# Editing a minibinder against a DinB superfamily protein

Target, a DinB superfamily protein from Flavobacteriaceae: MKNYKFKFSFIILLLVSSISTQAQNYIKAPKGFTPQVGNLVSMLEDLKERITQSVEDMDTNAVDYLLDDKANSVGAMIMHLVATEKYYQELTFENRTFTEEEAAVWMMPLRLGEDAQNQIQGKPIKYYLKEWDSMRKQTLKLLKEKDDTWLNSKLGKADMNNHWAWYHVMEHQANHMGQIRLILKRAPQE

Starting binder: MSAEAIAAKLYNLLSVIKSSLTYMREHSVGSGEAIKQIDSMLKMADEVEKAVDDAGNDREKLEKIRKGPQQELLDKFLFFLAKYQ

This is the structural model for those sequences.
Amino acid sequence: MKNYKFKFSFIILLLVSSISTQAQNYIKAPKGFTPQVGNLVSMLEDLKERITQSVEDMDTNAVDYLLDDKANSVGAMIMHLVATEKYYQELTFENRTFTEEEAAVWMMPLRLGEDAQNQIQGKPIKYYLKEWDSMRKQTLKLLKEKDDTWLNSKLGKADMNNHWAWYHVMEHQANHMGQIRLILKRAPQE
Amino acid sequence: MSAEAIAAKLYNLLSVIKSSLTYMREHSVGSGEAIKQIDSMLKMADEVEKAVDDAGNDREKLEKIRKGPQQELLDKFLFFLAKYQ
Repeated sequence: MKNYKFKFSFIILLLVSSISTQAQNYIKAPKGFTPQVGNLVSMLEDLKERITQSVEDMDTNAVDYLLDDKANSVGAMIMHLVATEKYYQELTFENRTFTEEEAAVWMMPLRLGEDAQNQIQGKPIKYYLKEWDSMRKQTLKLLKEKDDTWLNSKLGKADMNNHWAWYHVMEHQANHMGQIRLILKRAPQE
Repeated sequence: MSAEAIAAKLYNLLSVIKSSLTYMREHSVGSGEAIKQIDSMLKMADEVEKAVDDAGNDREKLEKIRKGPQQELLDKFLFFLAKYQ
């Protein structure tokens, strides 16, 4: 069987499995979460799954691809999602911004730009997905400790509630999914 | 940490913040609130830079700037990035 035909068949099978899993397209609170927190968790996990499936087969050259000299790579975009999720963990669960030590790690991917272009490269796609899995595991652990009353509570020093903060994490990932898909359409095929 | 090292860290961070904000302001479309926040932070950055200039090699003054107005600027900048970037 030619590599082109086998590769196409494998991708179709994976997409059909994902479509079959999402054939019900249900937002449903997982066991152990209160209704509103759980619905938010369900939405966050749905988006992460869809982004993951879009990128998981990329090789390192595609992951590092830049549309132009001002663009962000897929790798940088994933680390940006991770950094933003970390920021809102500290903001909502600890009622603070980054410590100096956290900023030394997370400010560069949060800001993006030339430093991210230069420093976020040379890693396989699984490296970035593993970083996101680790961050999301912590998010889910922390959200499981909370309820809908906390979710609707005003966030201390910020002009928002915890619900808006985690809604923003979700919509931010959806917005950047569009940017990642544009990069995928332009990146050279392996 | 020496006074020279503290001052270098302050100037480097100010440069990153100001260049990022200037870029975002130049390419921002339609958001009056975001532009107001950018302009407020650019003013804060100018004030912090002046304070660092005036402190010279005074380690105690530089440390107070780093822990006070520089930290306040950094907190606002990180919040802005997380909300708008």

Every structure and binding outcome here is a computed prediction, with no experimental measurement behind it.

## Step 1: Q85E

Note on Q85E: predicted binding goes down. Q85, the binder's last residue, hydrogen-bonds through its backbone to target H80 and H176, and also bonds to the backbone of target R111. E85 gives up R111 and engages target H80, H172 and H176, while binder K83 loses its hold on target W164 and H168. That nearby loss may outweigh the new bonds, and the parent keeps Q85.

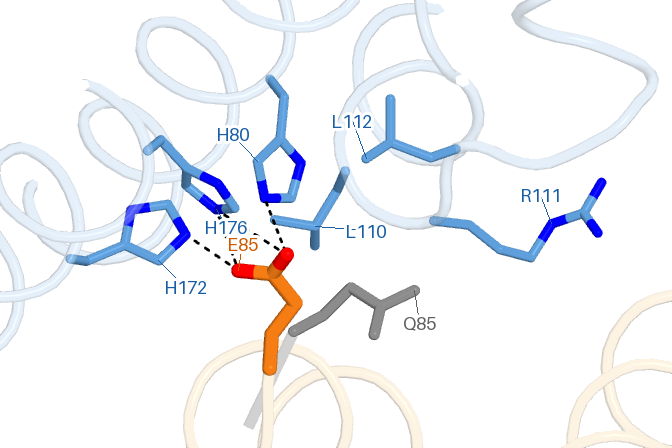
Q85E near target H80, H172 and H176, with the old side chain gray, the new one orange and target residues blue. Throughout, dashed lines are the polar contacts of just the one model drawn; the text follows the consensus of the predictions, so the two can differ.

## Step 2: H27Y

If this binder is edited by H27Y, it is expected to bind the target about as strongly. Neither ring makes a steady target contact from this spot on helix 1, which probably explains the indifference. The edit is not kept.

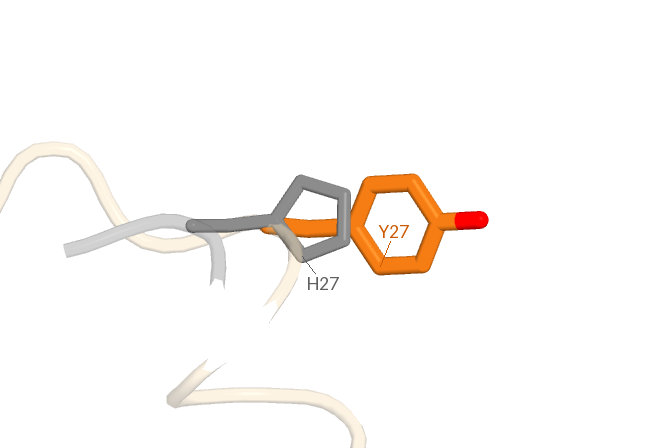
H27Y, with no target residue close enough to draw.

## Step 3: L13K/F77M/F79V/Q85R

The L13K/F77M/F79V/Q85R variant is predicted to bind far more weakly than the parent. It has no reliable modelled placement on the target. In the parent, L13 on helix 1 and F77 on helix 3 rest against target M107, and F79 against target Y87 and M160. Adding charge and removing rings may spoil this nonpolar packing, though no single edit can be blamed.

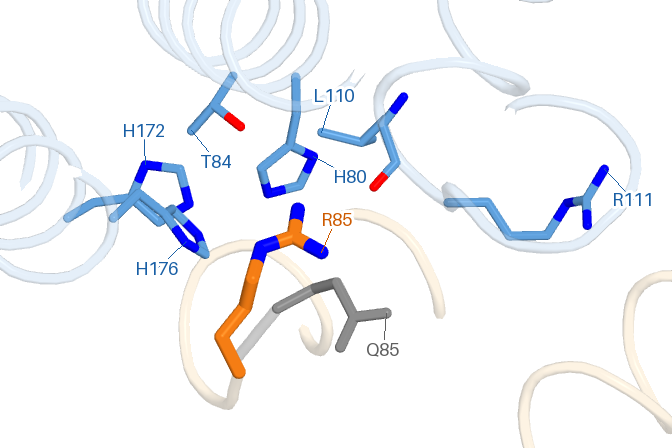
Q85R near target H80, H172 and H176, with the variant laid onto the parent's pose.

## Step 4: L13F/F77T/F79M/K83R

Note on L13F/F77T/F79M/K83R: predicted binding drops sharply. Again the bound arrangement is uncertain. The edits enlarge L13, remove both phenylalanine rings and replace the lysine lying against target W164. Disturbed packing is a plausible cause, and the parent stands.

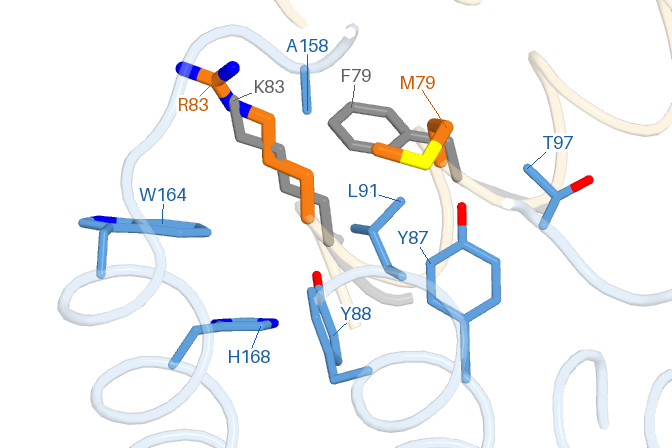
F79M and K83R near target Y87, W164 and H168, with the variant overlaid on the parent's pose.

## Step 5: N57D

If this binder is edited by N57D, it is predicted to bind more strongly. Position 57 lies in a binder loop and has no steady target contact before or after, so the contacts do not explain the gain. N57D joins the parent.

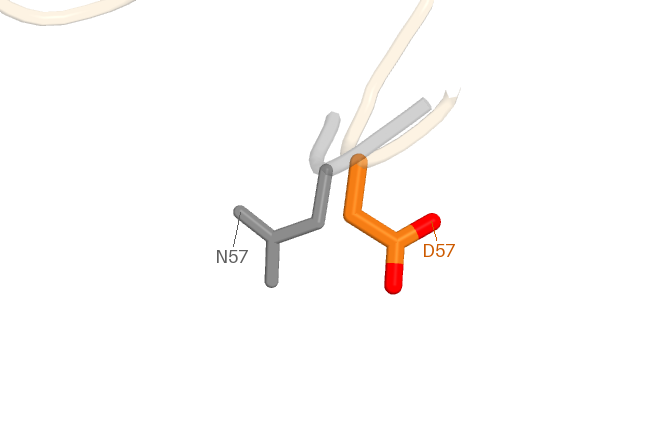
N57D, with no target residue within drawing range.

## Step 6: F77Y/L81I/A82L/Q85M

The F77Y/L81I/A82L/Q85M variant is predicted to show far weaker binding than the parent. Binder position 77 moves from target R111 to M107, while I81 retains the packing on target L110 and R111. In the parent, the small A82 sits against target Y87 and Y88, its backbone hydrogen-bonded to Y88 and H168. L82 touches more of the target but loses those bonds.

M85 also loses the bond to target H80, and binder K83 lets go of target W164 and H168. Leucine may be prying the helix end away, although the edits cannot be separated. None is kept.

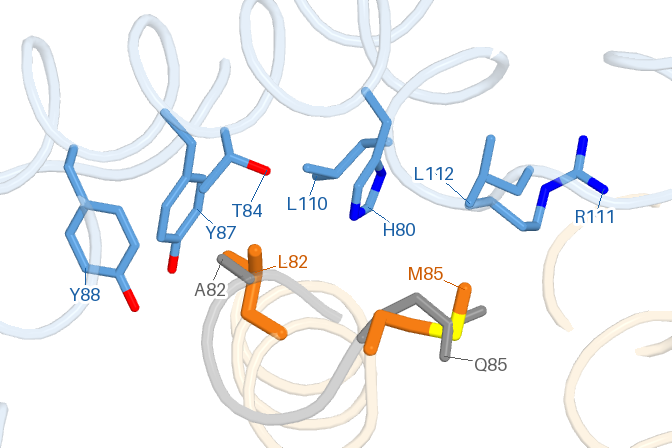
A82L and Q85M among target H80, T84, Y87, Y88 and L112.

## Step 7: Q71E

Note on Q71E: predicted binding stays about the same. Q71 on helix 3 only grazes target F98, and E71 has no steady contact, so there seems little to lose. Binder F79 picks up packing on target Y87 without evident benefit. The parent keeps Q71.

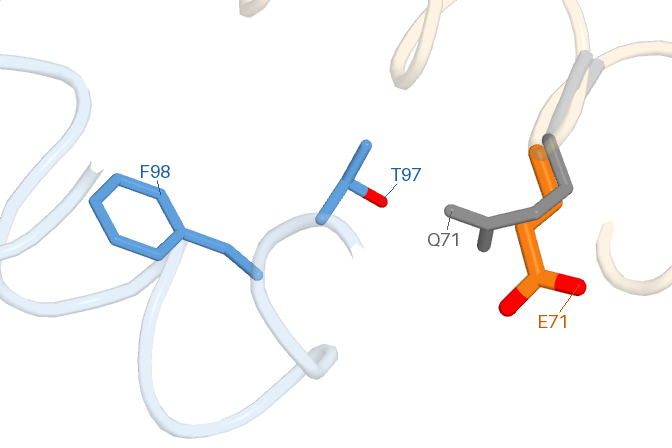
Q71E near target T97 and F98.

## Step 8: K9R/R66L/F77D/L78F

If this binder is edited by K9R/R66L/F77D/L78F, it is expected to bind much less strongly. No dependable complex emerges. In the parent, K9 brushes target E100, R66 forms a salt bridge with it, F77 lies against target R111, and L78 contacts target F98 and M107. Removing the bridge, swapping a ring for an acid or crowding position 78 could each contribute. The set is dropped.

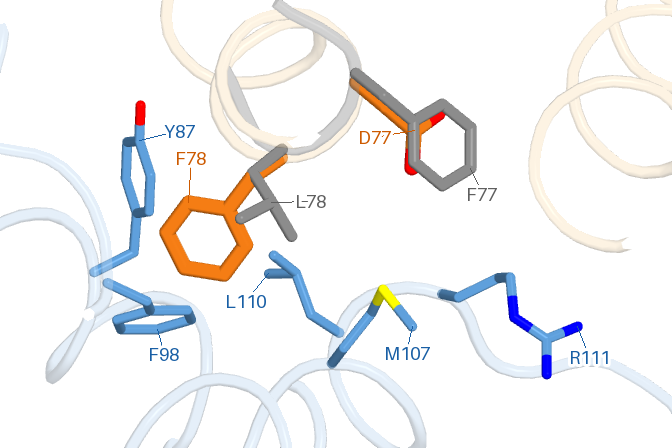
L78F and F77D near target F98, M107 and R111, with the variant placed on the parent's pose.

## Step 9: S19K

The S19K variant is expected to show stronger binding than the parent. S19 on helix 1 makes no steady target contact, whereas the longer, positive lysine forms a salt bridge with target E114. This pairing is the likely source of the gain, and S19K is carried forward.

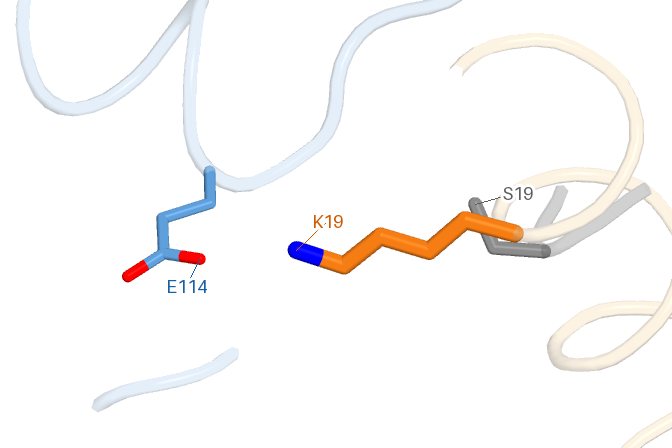
S19K beside target E114.

## Step 10: V16W

Note on V16W: predicted binding falls. V16 on helix 1 sits against target R111. Tryptophan retains that contact, reaches target M107 and hydrogen-bonds to target D115, while binder S20 gains a bond to R111. These additions do not account for the decline, though the large ring may fit awkwardly. Valine stays.

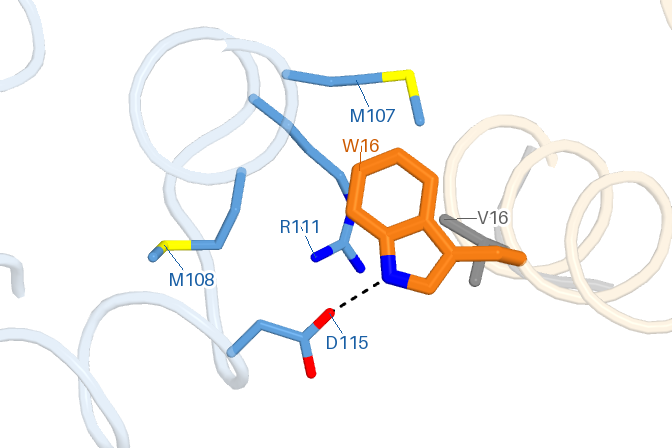
V16W near target M107, R111 and D115.

## Step 11: K83Y

If this binder is edited by K83Y, it is predicted to bind more tightly. Near the end of helix 3, K83 lies against target W164 and hydrogen-bonds through its backbone to target H168. Tyrosine preserves both and adds packing on target M160. An aromatic ring probably suits this nonpolar surface better than a flexible, charged chain. K83Y enters the parent.

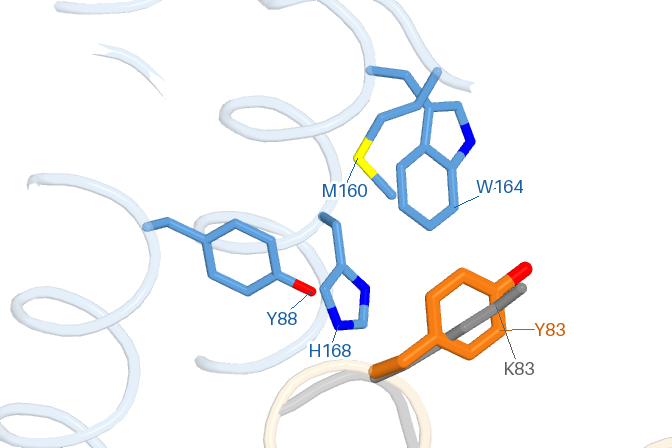
K83Y beside target M160, W164 and H168.

## Step 12: L78F/L81F/Y83R/Q85E

The L78F/L81F/Y83R/Q85E variant is expected to bind far more weakly than the parent. Its position on the target is unresolved, so the edits are read from the parent's contacts. Rings replace the leucines against target F98, M107, L110 and R111, the tyrosine on target W164 is lost, and the unfavorable edit from step 1 returns. Crowding may contribute, and nothing is kept.

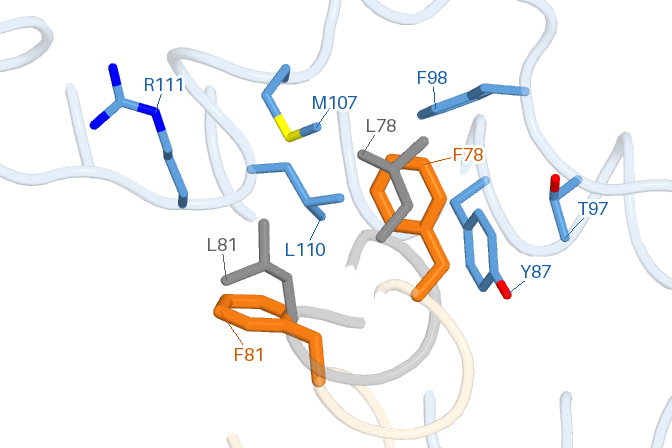
L78F and L81F near target F98, M107, L110 and R111.

## Step 13: K9E

Note on K9E: predicted binding weakens. K9 on helix 1 makes only glancing contact with target E100, but glutamate puts a like charge close to that acid. Repulsion is the likely cost, showing how a marginal position can still matter. The parent keeps K9.

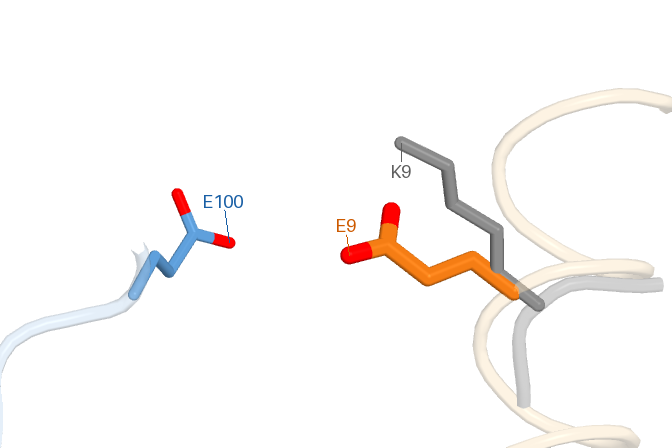
K9E near target E100.

## Step 14: K19L

If this binder is edited by K19L, it is expected to bind far less strongly. The salt bridge to target E114 disappears, and leucine finds no steady contact in its place. Together with step 9, this suggests that the position needs lysine's charge and reach, so K19 stays.

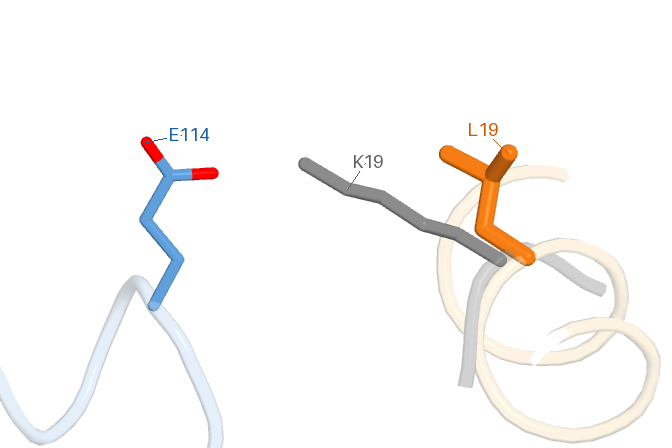
K19L near target E114.

## Step 15: L13V/S20Y/L81W/A82R

The L13V/S20Y/L81W/A82R variant is predicted to show much weaker binding than the parent. No convincing bound structure results. Valine shortens the side chain on target M107, and tyrosine replaces a serine that skims target R111. Binder positions 81 and 82, already seated against target L110 and Y88 respectively, receive much larger residues. Overfilling is plausible but not isolated, and the parent is unchanged.

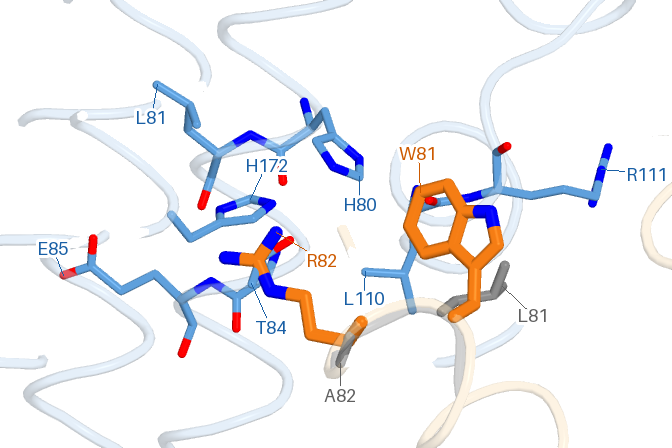
A82R and L81W near target H80, T84, L110 and R111, with the variant superimposed on the parent's pose.

## Step 16: Y23W

Note on Y23W: predicted binding holds about steady. Y23 on helix 1 just reaches target K70. The larger tryptophan rests against it, and binder H27 now does too. This added packing seems insufficient by itself, and the edit is not kept.

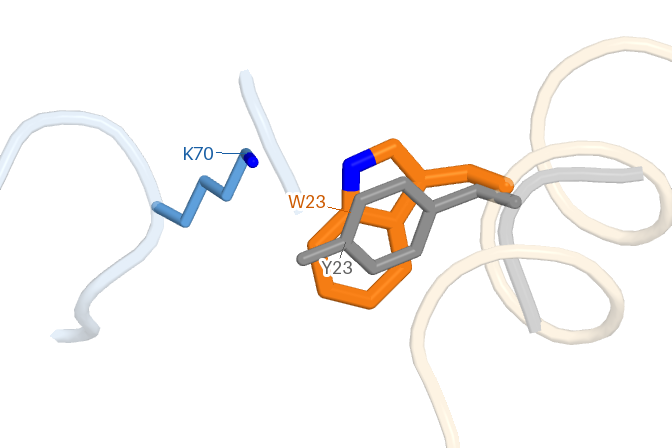
Y23W beside target K70.

## Step 17: Y23W/M24H/H27Y/Q85I

If this binder is edited by Y23W/M24H/H27Y/Q85I, it is predicted to bind more strongly. W23 now spreads across target K70, G113 and E114. Positions 24 and 27 previously had no steady contact, but H24 hydrogen-bonds to the backbone of target R111 and Y27 lies against K70. I85 packs against target H80 and retains backbone bonds to H80 and H176, though not to H172.

Binder K19 adds a salt bridge to target D115, while Y83 loses target M160. Y23W and H27Y each changed little alone, so the gain may come from M24H, Q85I or the combination. All are carried forward.

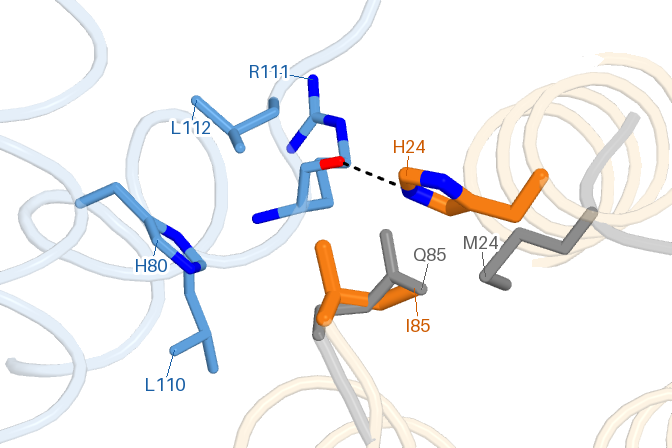
Q85I and M24H near target H80, L110, R111 and L112.

## The final design

The best design overall carries S19K/Y23W/M24H/H27Y/N57D/K83Y/Q85I. Its interface is modelled with confidence, and its predicted binding is far stronger than the starting binder's.

Final binder: MSAEAIAAKLYNLLSVIKKSLTWHREYSVGSGEAIKQIDSMLKMADEVEKAVDDAGDDREKLEKIRKGPQQELLDKFLFFLAYYI

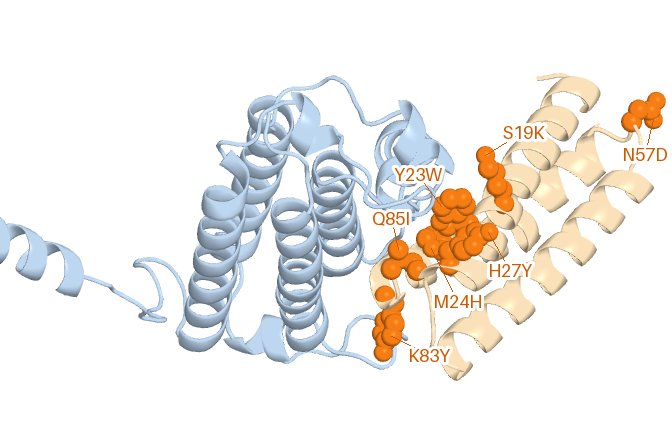
The final complex, with the target pale blue, the binder pale orange and side chains that differ from the start shown as orange spheres.

## What this target wants

The predictions favor a nonpolar core built from binder helices 1 and 3. L13, V16, F77, L78, F79 and L81 cover target Y87, F98, M107, L110, R111 and M160, with binder D75 hydrogen-bonding to target T97 alongside. A small residue at 82 appears to leave room for backbone bonds to target Y88 and H168. Tyrosine is preferred to lysine at 83, against target W164, and the backbone of residue 85 holds target H80 and H176.

Around that core, the models favor lysines at binder positions 9 and 19, facing target E100 and E114/D115. W23, H24 and Y27 extend the interface over target K70 and R111, but are supported only as a group with I85. D57 is favored for reasons the contacts do not reveal.

The predictions argue against glutamate at binder positions 9 or 85, tryptophan at 16 and leucine at 19. They also discourage replacing several core residues at once, which fares far worse each time, even when new contacts form.